Scientist: The target is FliS, the flagellar secretion chaperone from Bacillota.
Its sequence: MLTGTPHQQNAALNQYRNTAVQTAAPEKLLLMLYDGAIRFLQQAIKAIESKKPNEAHQNIVKAQNIIVELTVTLNMDYPISHNLKSLYDFFFQHLVQANIKKDAKMIEDIVELLSDLRKTWEEAARIAKSQSHSGGAAGV
The starting antibody, heavy then light, each numbered straight along its chain: VH: QVQLVQSGAEVKKPGASVKVSCKASGYGVRLRIINWVRQAPGQGLEWIGWINLLIGETKYNEKFKGRVTMTRDTSISTAYMELSRLRSDDTAVYYCATDRNPFGIGLAYWGQGTLVTVSS VL: DIQMTQSPSSLSASVGDRVTITCKASQNINNFLAWFQQKPGKAPKALIYSASSLQSGVPSRFSGSGSGTDFTLTISSLQPEDFATYYCQQIRSPPFTFGQGTKLEIK

Here is the predicted structure of the unmutated complex.
């Protein structure tokens, strides 16, 4: 359960971040995080439609925890990371409002945007694999 | 495929303002950064700034010191670049461009360009 | 601001030649460099991103190399359609500056 003290959560997030960078292909971990966030948000939509606001809240918070994980793993020395951080902050804040209003449409909008990002990362991973196989020939 | 379609050519007097539009379509358009770049006749390329279509966040080249304003309309995936207090040396083709990736900051795809002529 | 210096400013070469164009950054930009081709009256066309990655649809005779401050665009066998002006650009840090350009003329 991710409901430990704030200090314990911060230590676990730091350990996870370091382990993920060292032990898994970045694209596979990234896709898993996106899939997890999307799944939790889809469950939140279902909970809202079934008039289960506490269940919706729990799933939205779980998705927000993943968005925080995506954010804290960014290397801010890279120019692209500043834009990604801005996008993740936007998603987090809009999910706060969606949770307050129990507004499934707002959640669906974020699911669609996260799905677009996931598709982009999946395509980038496919191209990187193709470049390695073909001995460094450039792709998309 | 990503496409960027810009508004038509403009002729302006010194001291006026111009607003150029760039309508984006295709993959991931809602998330995109739109860069603006200009090219004076016979000259090289000069980066003006970018706008995030979703969030509205901007970054400007400080050379344009309060003369540039970028806006967007998310409902039509359109970015706008307004340059005020025009001078004759602002005569250029103005391009919008966006990255290969929806969240990227590069210039993989380019609009057709908008000629802005500033003359008395 | 990061200054991008291209050389040469112009060159002439024959079809089939191997051509190299260099771009030097005034400070370390890692691999945050792109190359563009521009023909008269047309928008620039992206060739290379991340210093060495070929943009989709660009012929394999184009290649990029380098990191840090020194970068090279190579055309392995020059074709008549390669007549153009070539620009490098850094996207390490704003403002995202371009080189002054290299005009390539074909005999």
């Amino acid at each position: 359960m991710l409901t430990g003290t704030p200090h314990q959560q911060n230590a676990a997030l730091n350990q996870y971040r370091n382990t993920a960078v060292q032990t898994a292909a970045p694209e596979k971990l990234l896709l898993m995080l996106y899939d997890g966030a999307i799944r939790f948000l889809q469950q939140a939509i279902k909970a809202i439609e079934s008039k289960k606001p506490n269940e919706a809240h729990q799933n939205i918070v779980k998705a927000q925890n993943i968005i925080v994980e995506l954010t804290v793993t960014l290397n801010m020395d890279y120019p692209i990371s500043h834009n990604l951080k801005s996008l993740y902050d936007f998603f987090f804040q809009h999910l706060v409002q969606a949770n307050i209003k129990k507004d499934a449409k707002m959640i669906e909008d974020i699911v669609e945007l996260l799905s677009d990002l996931r598709k982009t990362w999946e395509e980038a991973a496919r191209i990187a694999k193709s470049q390695s196989h073909s001995g460094g020939a450039a792709g998309v | 495929q990503v496409q960027l379609v810009q508004s038509g050519a403009e002729v302006k007097k010194p001291g006026a303002s111009v607003k150029v539009s760039c309508k984006a379509s295709g993959y991931g358009v809602r998330l995109r950064i739109i860069n603006w770049v200009r090219q004076a006749p016979g000259q090289g390329l000069e980066w003006i700034g970018w706008i995030n279509l979703l969030i509205g966040e901007t970054k400007y080249n400080e050379k344009f010191k309060g003369r540039v304003t970028m806006t967007r309309d998310t409902s039509i995936s359109t970015a706008y670049m307004e340059l005020s207090r025009l001078r004759s040396d602002d005569t250029a083709v103005y391009y919008c461009a966006t990255d290969r990736n929806p969240f990227g900051i590069g210039l993989a795809y380019w609009g057709q360009g908008t000629l802005v002529t500033v003359s008395s | 601001d990061i200054q991008m210096t291209q050389s040469p400013s112009s060159l002439s070469a024959s079809v089939g030649d191997r051509v190299t164009i260099t771009c030097k950054a005034s400070q370390n930009i890692n691999n945050f460099l792109a190359w563009f081709q521009q023909k008269p009256g047309k928008a620039p066309k992206a060739l290379i991103y991340s210093a060495s990655s070929l943009q989709s649809g660009v012929p394999s005779r184009f290649s990029g190399s380098g990191s840090g401050t020194d970068f090279t665009l190579t055309i392995s066998s020059l074709q008549p359609e390669d007549f153009a002006t070539y620009y490098c650009q850094q996207i390490r840090s704003p403002p995202f500056t371009f080189g002054q350009g290299t005009k390539l003329e074909i005999k």
Structures here are computed models, and whether a replacement helps, hurts or leaves binding unchanged was also judged by calculation, not by experiment.

Scientist: The first variant combines heavy Leu31 to Phe and Ile33 to Thr in CDR-H1, heavy Asn101 to Gln in CDR-H3, and light Ser56 to Tyr in CDR-L2. How does it do?

Colleague: The modelled interface deteriorates, so the starting antibody stays the working design. Leu31 lies against the target's Leu113, Asp116 and Leu117; Phe31 keeps those and adds Leu87. Thr33 trades packing on Asn83 for a hydrogen bond to it. Gln101 leaves Thr120 for Thr23, and Tyr56 finds Gln131. But the pose shifts: heavy Tyr27 loses its hydrogen bond to Thr120 and heavy Leu54 loses Phe90. Those losses may outweigh the gains, though no single replacement can be blamed.

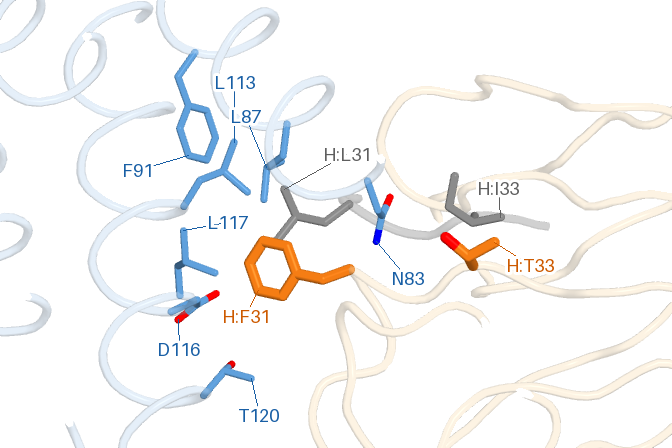
Heavy Leu31 to Phe and Ile33 to Thr near target Asn83, Leu87, Leu113 and Leu117; old side chains gray, new ones orange, target residues blue. Throughout, dashed lines are the polar contacts of just the one model drawn; a bond that most other predictions lack is treated as absent in the text.

Scientist: Next, three heavy-chain replacements: Asn52 to Gln in CDR-H2, with Asn101 to Leu and Ile105 to Leu in CDR-H3?

Colleague: This variant is favored by the calculation, and all three replacements carry forward. Asn52 hydrogen-bonds to Asn83, whereas Gln52 only grazes Leu87. Leu101 keeps Asn101's contact with Thr120 and adds Ala124. Leu105 stays on Pro79, as Ile105 did, and the unchanged Leu31 now reaches Leu87. A plausible reason is that nonpolar Leu101 suits Ala124 better than polar asparagine, but the three came together.

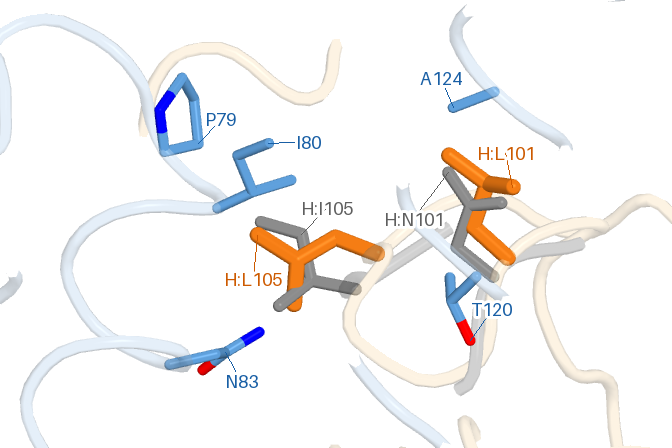
Heavy Asn101 to Leu and Ile105 to Leu, with target Pro79, Thr120 and Ala124.

Scientist: What about heavy Arg30 to Met, Ile33 to Gln, Leu101 to His and Pro102 to Leu?

Colleague: It is predicted to diminish binding, and the working design stands. Arg30, in CDR-H1, forms a salt bridge with Glu112 and packs on Leu113; Met30 holds neither. Gln33 still rests on Asn83, His101 keeps Thr120 and Ala124, and Leu102 adds Asp116 to Pro102's Thr120. Tyr27 also lets go of Thr120. The likeliest cost is charge, since methionine has none to offer Glu112.

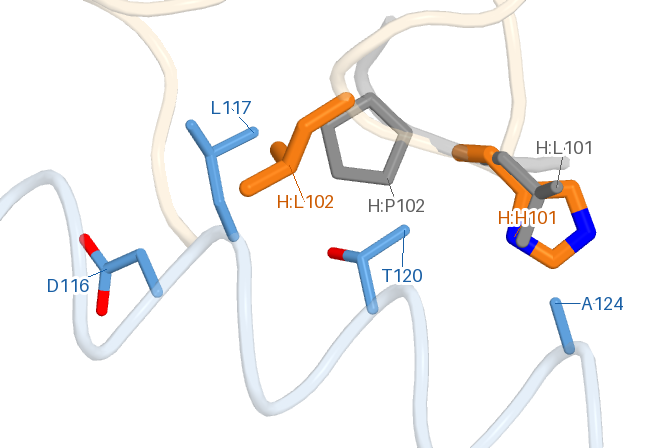
Heavy Leu101 to His and Pro102 to Leu, with target Asp116, Thr120 and Ala124.

Scientist: And heavy Leu31 to Pro, Leu101 to Asn and Gly104 to Pro?

Colleague: Strongly disfavored by the calculation; nothing is kept. Before the change, Leu31 covers Leu87, Leu113, Asp116 and Leu117, Leu101 covers Thr120 and Ala124, and Gly104 just grazes Ile80. The model can't place this variant reliably, so there are no new contacts to compare and the cause stays open.

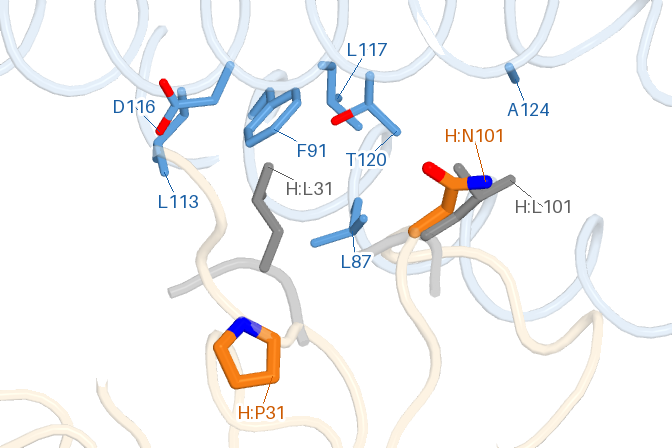
Heavy Leu31 to Pro and Leu101 to Asn, laid onto the earlier design's pose beside target Leu87, Leu113, Leu117 and Thr120.

Scientist: Now a single replacement, heavy Gly28 to Ala in CDR-H1?

Colleague: The modelled interface improves, and Ala28 joins the working design. Gly28 has no steady contact; Ala28 packs on Asp116. Some neighbors loosen: Tyr27 leaves Thr120, Leu31 leaves Asp116 and Leu101 leaves Ala124. With nothing else replaced, the predicted gain belongs to this position, perhaps because alanine has a small side chain to offer where glycine has none.

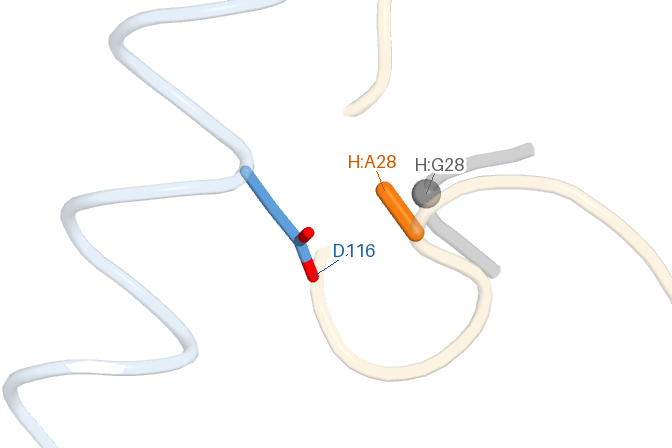
Heavy Gly28 to Ala beside target Asp116.

Scientist: Suppose heavy Leu31 becomes His, Glu57 becomes Asp and Gly104 becomes Ser, with light Ile91 to Leu?

Colleague: Predicted binding drops sharply, so none of the four is adopted. In the working design Leu31 packs on Leu87, Leu113 and Leu117, Glu57 of CDR-H2 hydrogen-bonds to Ser86, and Gly104 and light Ile91 graze Ile80 and Pro79. Again the variant has no trustworthy placement. Polar histidine is a doubtful match for those leucines, but the set can't be untangled.

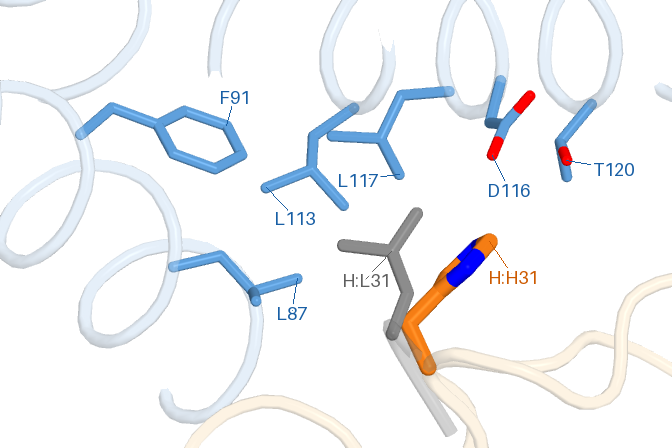
Heavy Leu31 to His near target Leu87, Leu113 and Leu117.

Scientist: Then heavy Ile55 to Val and Phe103 to Pro, with light Ser53 to Asn and Arg92 to Lys?

Colleague: This one is predicted to boost binding, and all four replacements carry forward. Phe103, in CDR-H3, packs on Ile80, Leu84, Leu117, Thr120 and Trp121; Pro103 keeps only Leu117, plus the backbone hydrogen bond to Asn83. Val55 holds Leu87 and Phe90 but drops Ser86. On the light chain, Asn53 loses faint touches on Gln131 and His133, while Lys92 still grazes Asp77. As the pose shifts, Tyr27 exchanges its hydrogen bonds to Thr120 for one to Asp116, and Leu31 gains a backbone hydrogen bond to Asn83. The contacts don't clearly explain the improvement.

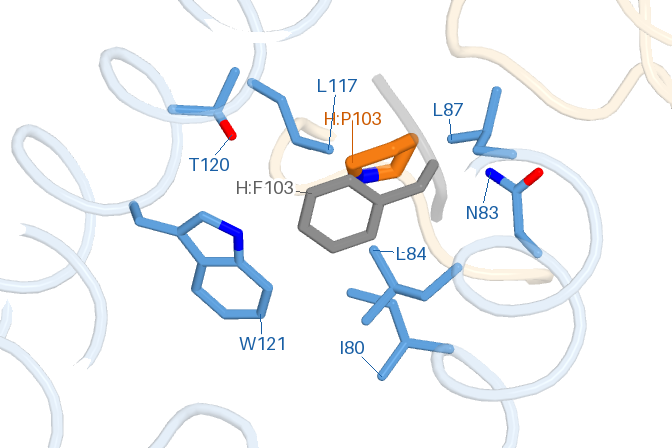
Heavy Phe103 to Pro, with target Ile80, Asn83, Leu117 and Trp121.

Scientist: How about heavy Ile33 to Glu, Val55 to Leu and Pro102 to Val, plus light Asn30 to Ser?

Colleague: The modelled interface deteriorates badly, and the working design is unchanged. Glu33 still packs on Asn83, and Leu55 adds Ser86 to Leu87 and Phe90. Val102 keeps Trp121 and picks up Ile80, but loses Thr120 and Ala124. Light residue 30 touches nothing either way. Tyr27 loses Asp116, and Pro103 loses its bond to Asn83. One possible factor is Glu33's negative charge on a target surface that already carries Asp109, Glu112 and Asp116.

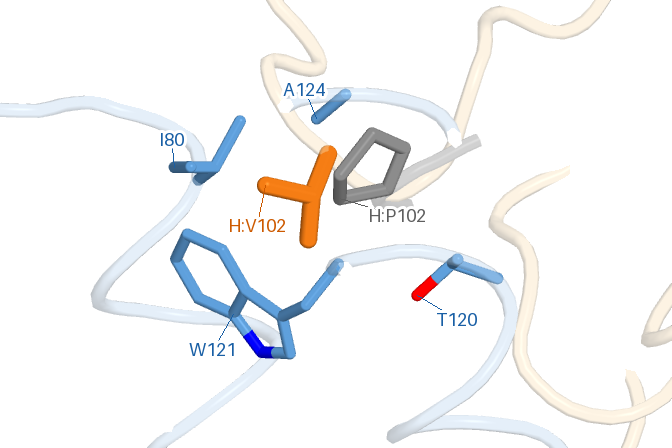
Heavy Pro102 to Val, with target Ile80, Thr120, Trp121 and Ala124.

Scientist: Next, heavy Tyr27 to Trp, Arg32 to Lys and Leu101 to Val, with light Phe32 to Leu?

Colleague: Heavily disfavored by the calculation, so all four are dropped. Tyr27 hydrogen-bonds to Asp116 and packs on it and Lys119; Trp27 keeps only Lys119. Val101 holds Thr120, and Lys32 loses a faint touch on Asn83. In CDR-L1, Phe32 packs on Asp77, Tyr78 and Pro79, while Leu32 just brushes Tyr78. Leu31 and Gln52 also lose hydrogen bonds to Asn83. Losing the aromatic ring at light 32 may contribute.

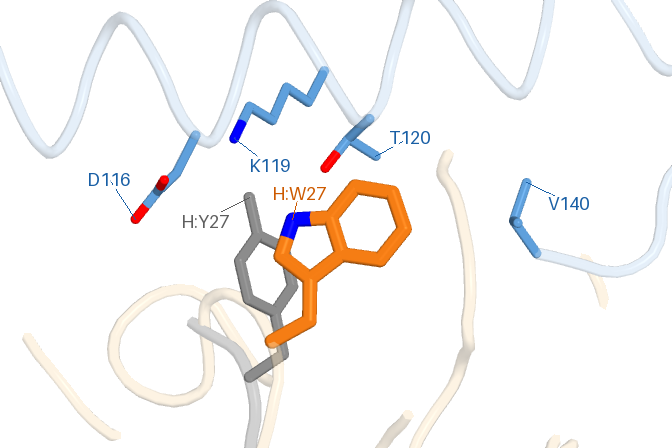
Heavy Tyr27 to Trp near target Asp116, Lys119 and Thr120.

Scientist: And heavy Ala28 to Gly, Arg30 to Ser, Ile33 to Pro and Pro103 to Leu?

Colleague: A large predicted loss of binding; the working design holds. Gly28 gives up Asp116. Arg30 has salt bridges with Asp109 and Glu112, and Ser30 has neither. Pro33 stays on Asn83. Leu103 actually spreads over Ile80, Leu84, Leu117 and Trp121 and keeps the backbone bond to Asn83. The missing positive charge at 30 is a reasonable suspect, though the pose also shifts.

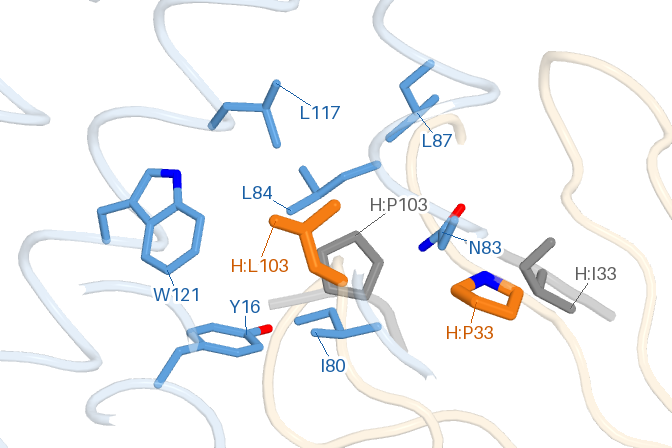
Heavy Pro103 to Leu and Ile33 to Pro, with target Ile80, Asn83, Leu117 and Trp121.

Scientist: What does heavy Val55 to Met do alone?

Colleague: It is predicted to diminish binding greatly, so Val55 stays. Met55 keeps Leu87 and Phe90 and even adds Ser86, while neighboring Leu54 loses Leu113. The longer side chain may crowd Leu54, but the contacts hardly account for so large a drop. Still, the effect belongs to this replacement.

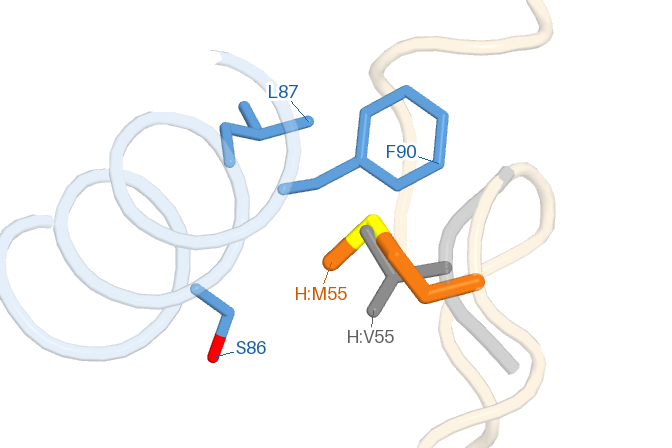
Heavy Val55 to Met against target Ser86, Leu87 and Phe90.

Scientist: Heavy Leu31 to Pro again, now with light Phe32 to Met and Ile91 to Trp?

Colleague: The calculation disfavors it by a wide margin, and nothing carries over. The antibody settles in a different pose. Leu31's backbone hydrogen bond to Asn83 gives way to one from Pro31 to Ser86, and contact with Asp116 and Leu117 is lost. Met32 moves to Gln15, and Trp91 only skims Pro79, where Ile91 packs. With the whole pose changed, no one replacement explains the result.

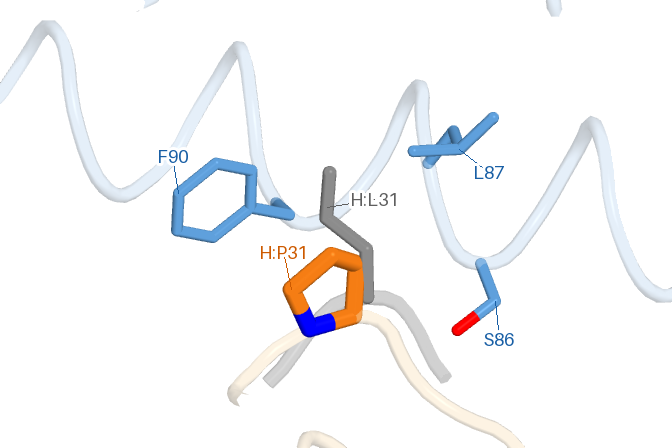
Heavy Leu31 to Pro, the old binder laid onto the new pose, with target Ser86, Leu87 and Phe90.

Scientist: Then heavy Leu101 to Ile, Pro103 to Ala and Gly104 to Leu, with light Phe32 to Ile?

Colleague: The modelled interface deteriorates, though less drastically, and the working design remains. Ile101 keeps Thr120 and adds Glu123; Leu104 gains Ile80 and Thr120. Ala103 keeps the backbone bond to Asn83 but loses Leu117, and Ile32 loses the light chain's hold on Asp77, Tyr78 and Pro79. Tyr27 also leaves Asp116. The new nonpolar contacts apparently don't compensate.

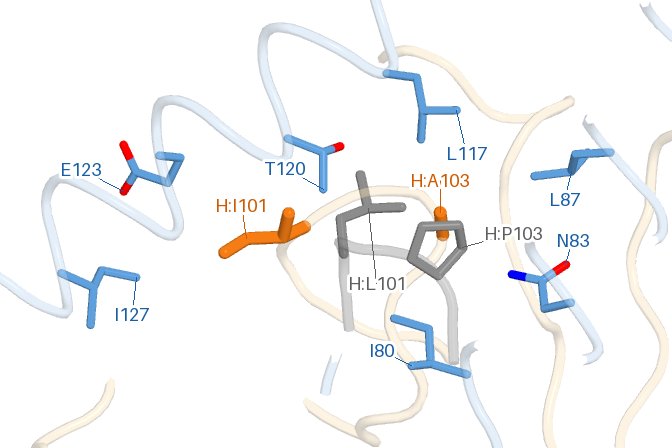
Heavy Pro103 to Ala and Leu101 to Ile, with target Asn83, Leu117, Thr120 and Glu123.

Scientist: And heavy Tyr27 to Trp, Leu54 to Gln, Glu57 to Asp and Gly104 to Gln?

Colleague: Predicted binding falls steeply, and all four are rejected. Trp27 packs on Asp116, Lys119, Thr120 and Val140 but lacks tyrosine's hydrogen bond to Asp116. Gln54 still touches Phe90 and Leu113, Asp57 still bonds to Ser86, and Gln104 reaches Ala138. Pro103 loses both Asn83 and Leu117. Polar Gln54 may suit Phe90 and Leu113 poorly, despite touching them.

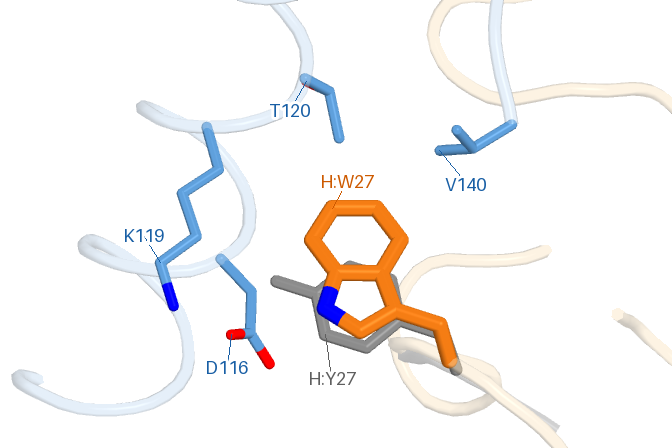
Heavy Tyr27 to Trp, with target Asp116, Lys119, Thr120 and Val140.

Scientist: So which design finishes best?

Colleague: The one carrying Ala28, Gln52, Val55, Leu101, Pro103 and Leu105 on the heavy chain, and Asn53 and Lys92 on the light. It is predicted to bind far better than the start.
Final sequence: VH: QVQLVQSGAEVKKPGASVKVSCKASGYAVRLRIINWVRQAPGQGLEWIGWIQLLVGETKYNEKFKGRVTMTRDTSISTAYMELSRLRSDDTAVYYCATDRLPPGLGLAYWGQGTLVTVSS VL: DIQMTQSPSSLSASVGDRVTITCKASQNINNFLAWFQQKPGKAPKALIYSASNLQSGVPSRFSGSGSGTDFTLTISSLQPEDFATYYCQQIKSPPFTFGQGTKLEIK

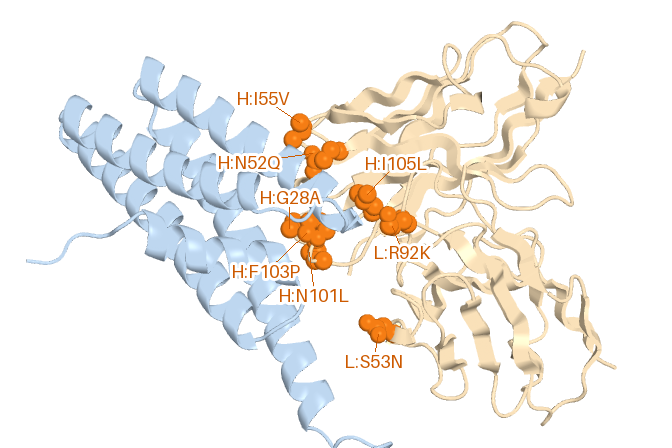
The whole final complex, target pale blue and binder pale orange, with the side chains that differ from the start as orange spheres.

Scientist: What does this target want from a binder?

Colleague: The predictions favor a heavy chain that matches a mixed surface. Only two lessons are isolated: at 28, alanine beats glycine beside Asp116; at 55, valine beats methionine against Leu87 and Phe90.

The rest come from combined replacements, so hold them loosely. Arginine at 30 suits acidic Asp109 and Glu112; variants with uncharged Met or Ser fare worse. Tyrosine at 27 can hydrogen-bond to Asp116, and both variants with Trp do badly. Leucine at 31 fits Leu87 and Leu117, while sets with Phe, Pro or His all lose. Leucine at 54 and 101 covers Phe90, Leu113 and Thr120, and Glu57 bonds to Ser86. Proline at 103 keeps a backbone bond to Asn83. On the light chain, Phe32 covers Tyr78 and Pro79, and no set replacing it with Leu, Met or Ile succeeds.

Avoid giving up the positive charge at 30 or the aromatic ring at light 32. And don't judge by contact alone: Met55 touches more of the target than Val55, yet is predicted to be far worse.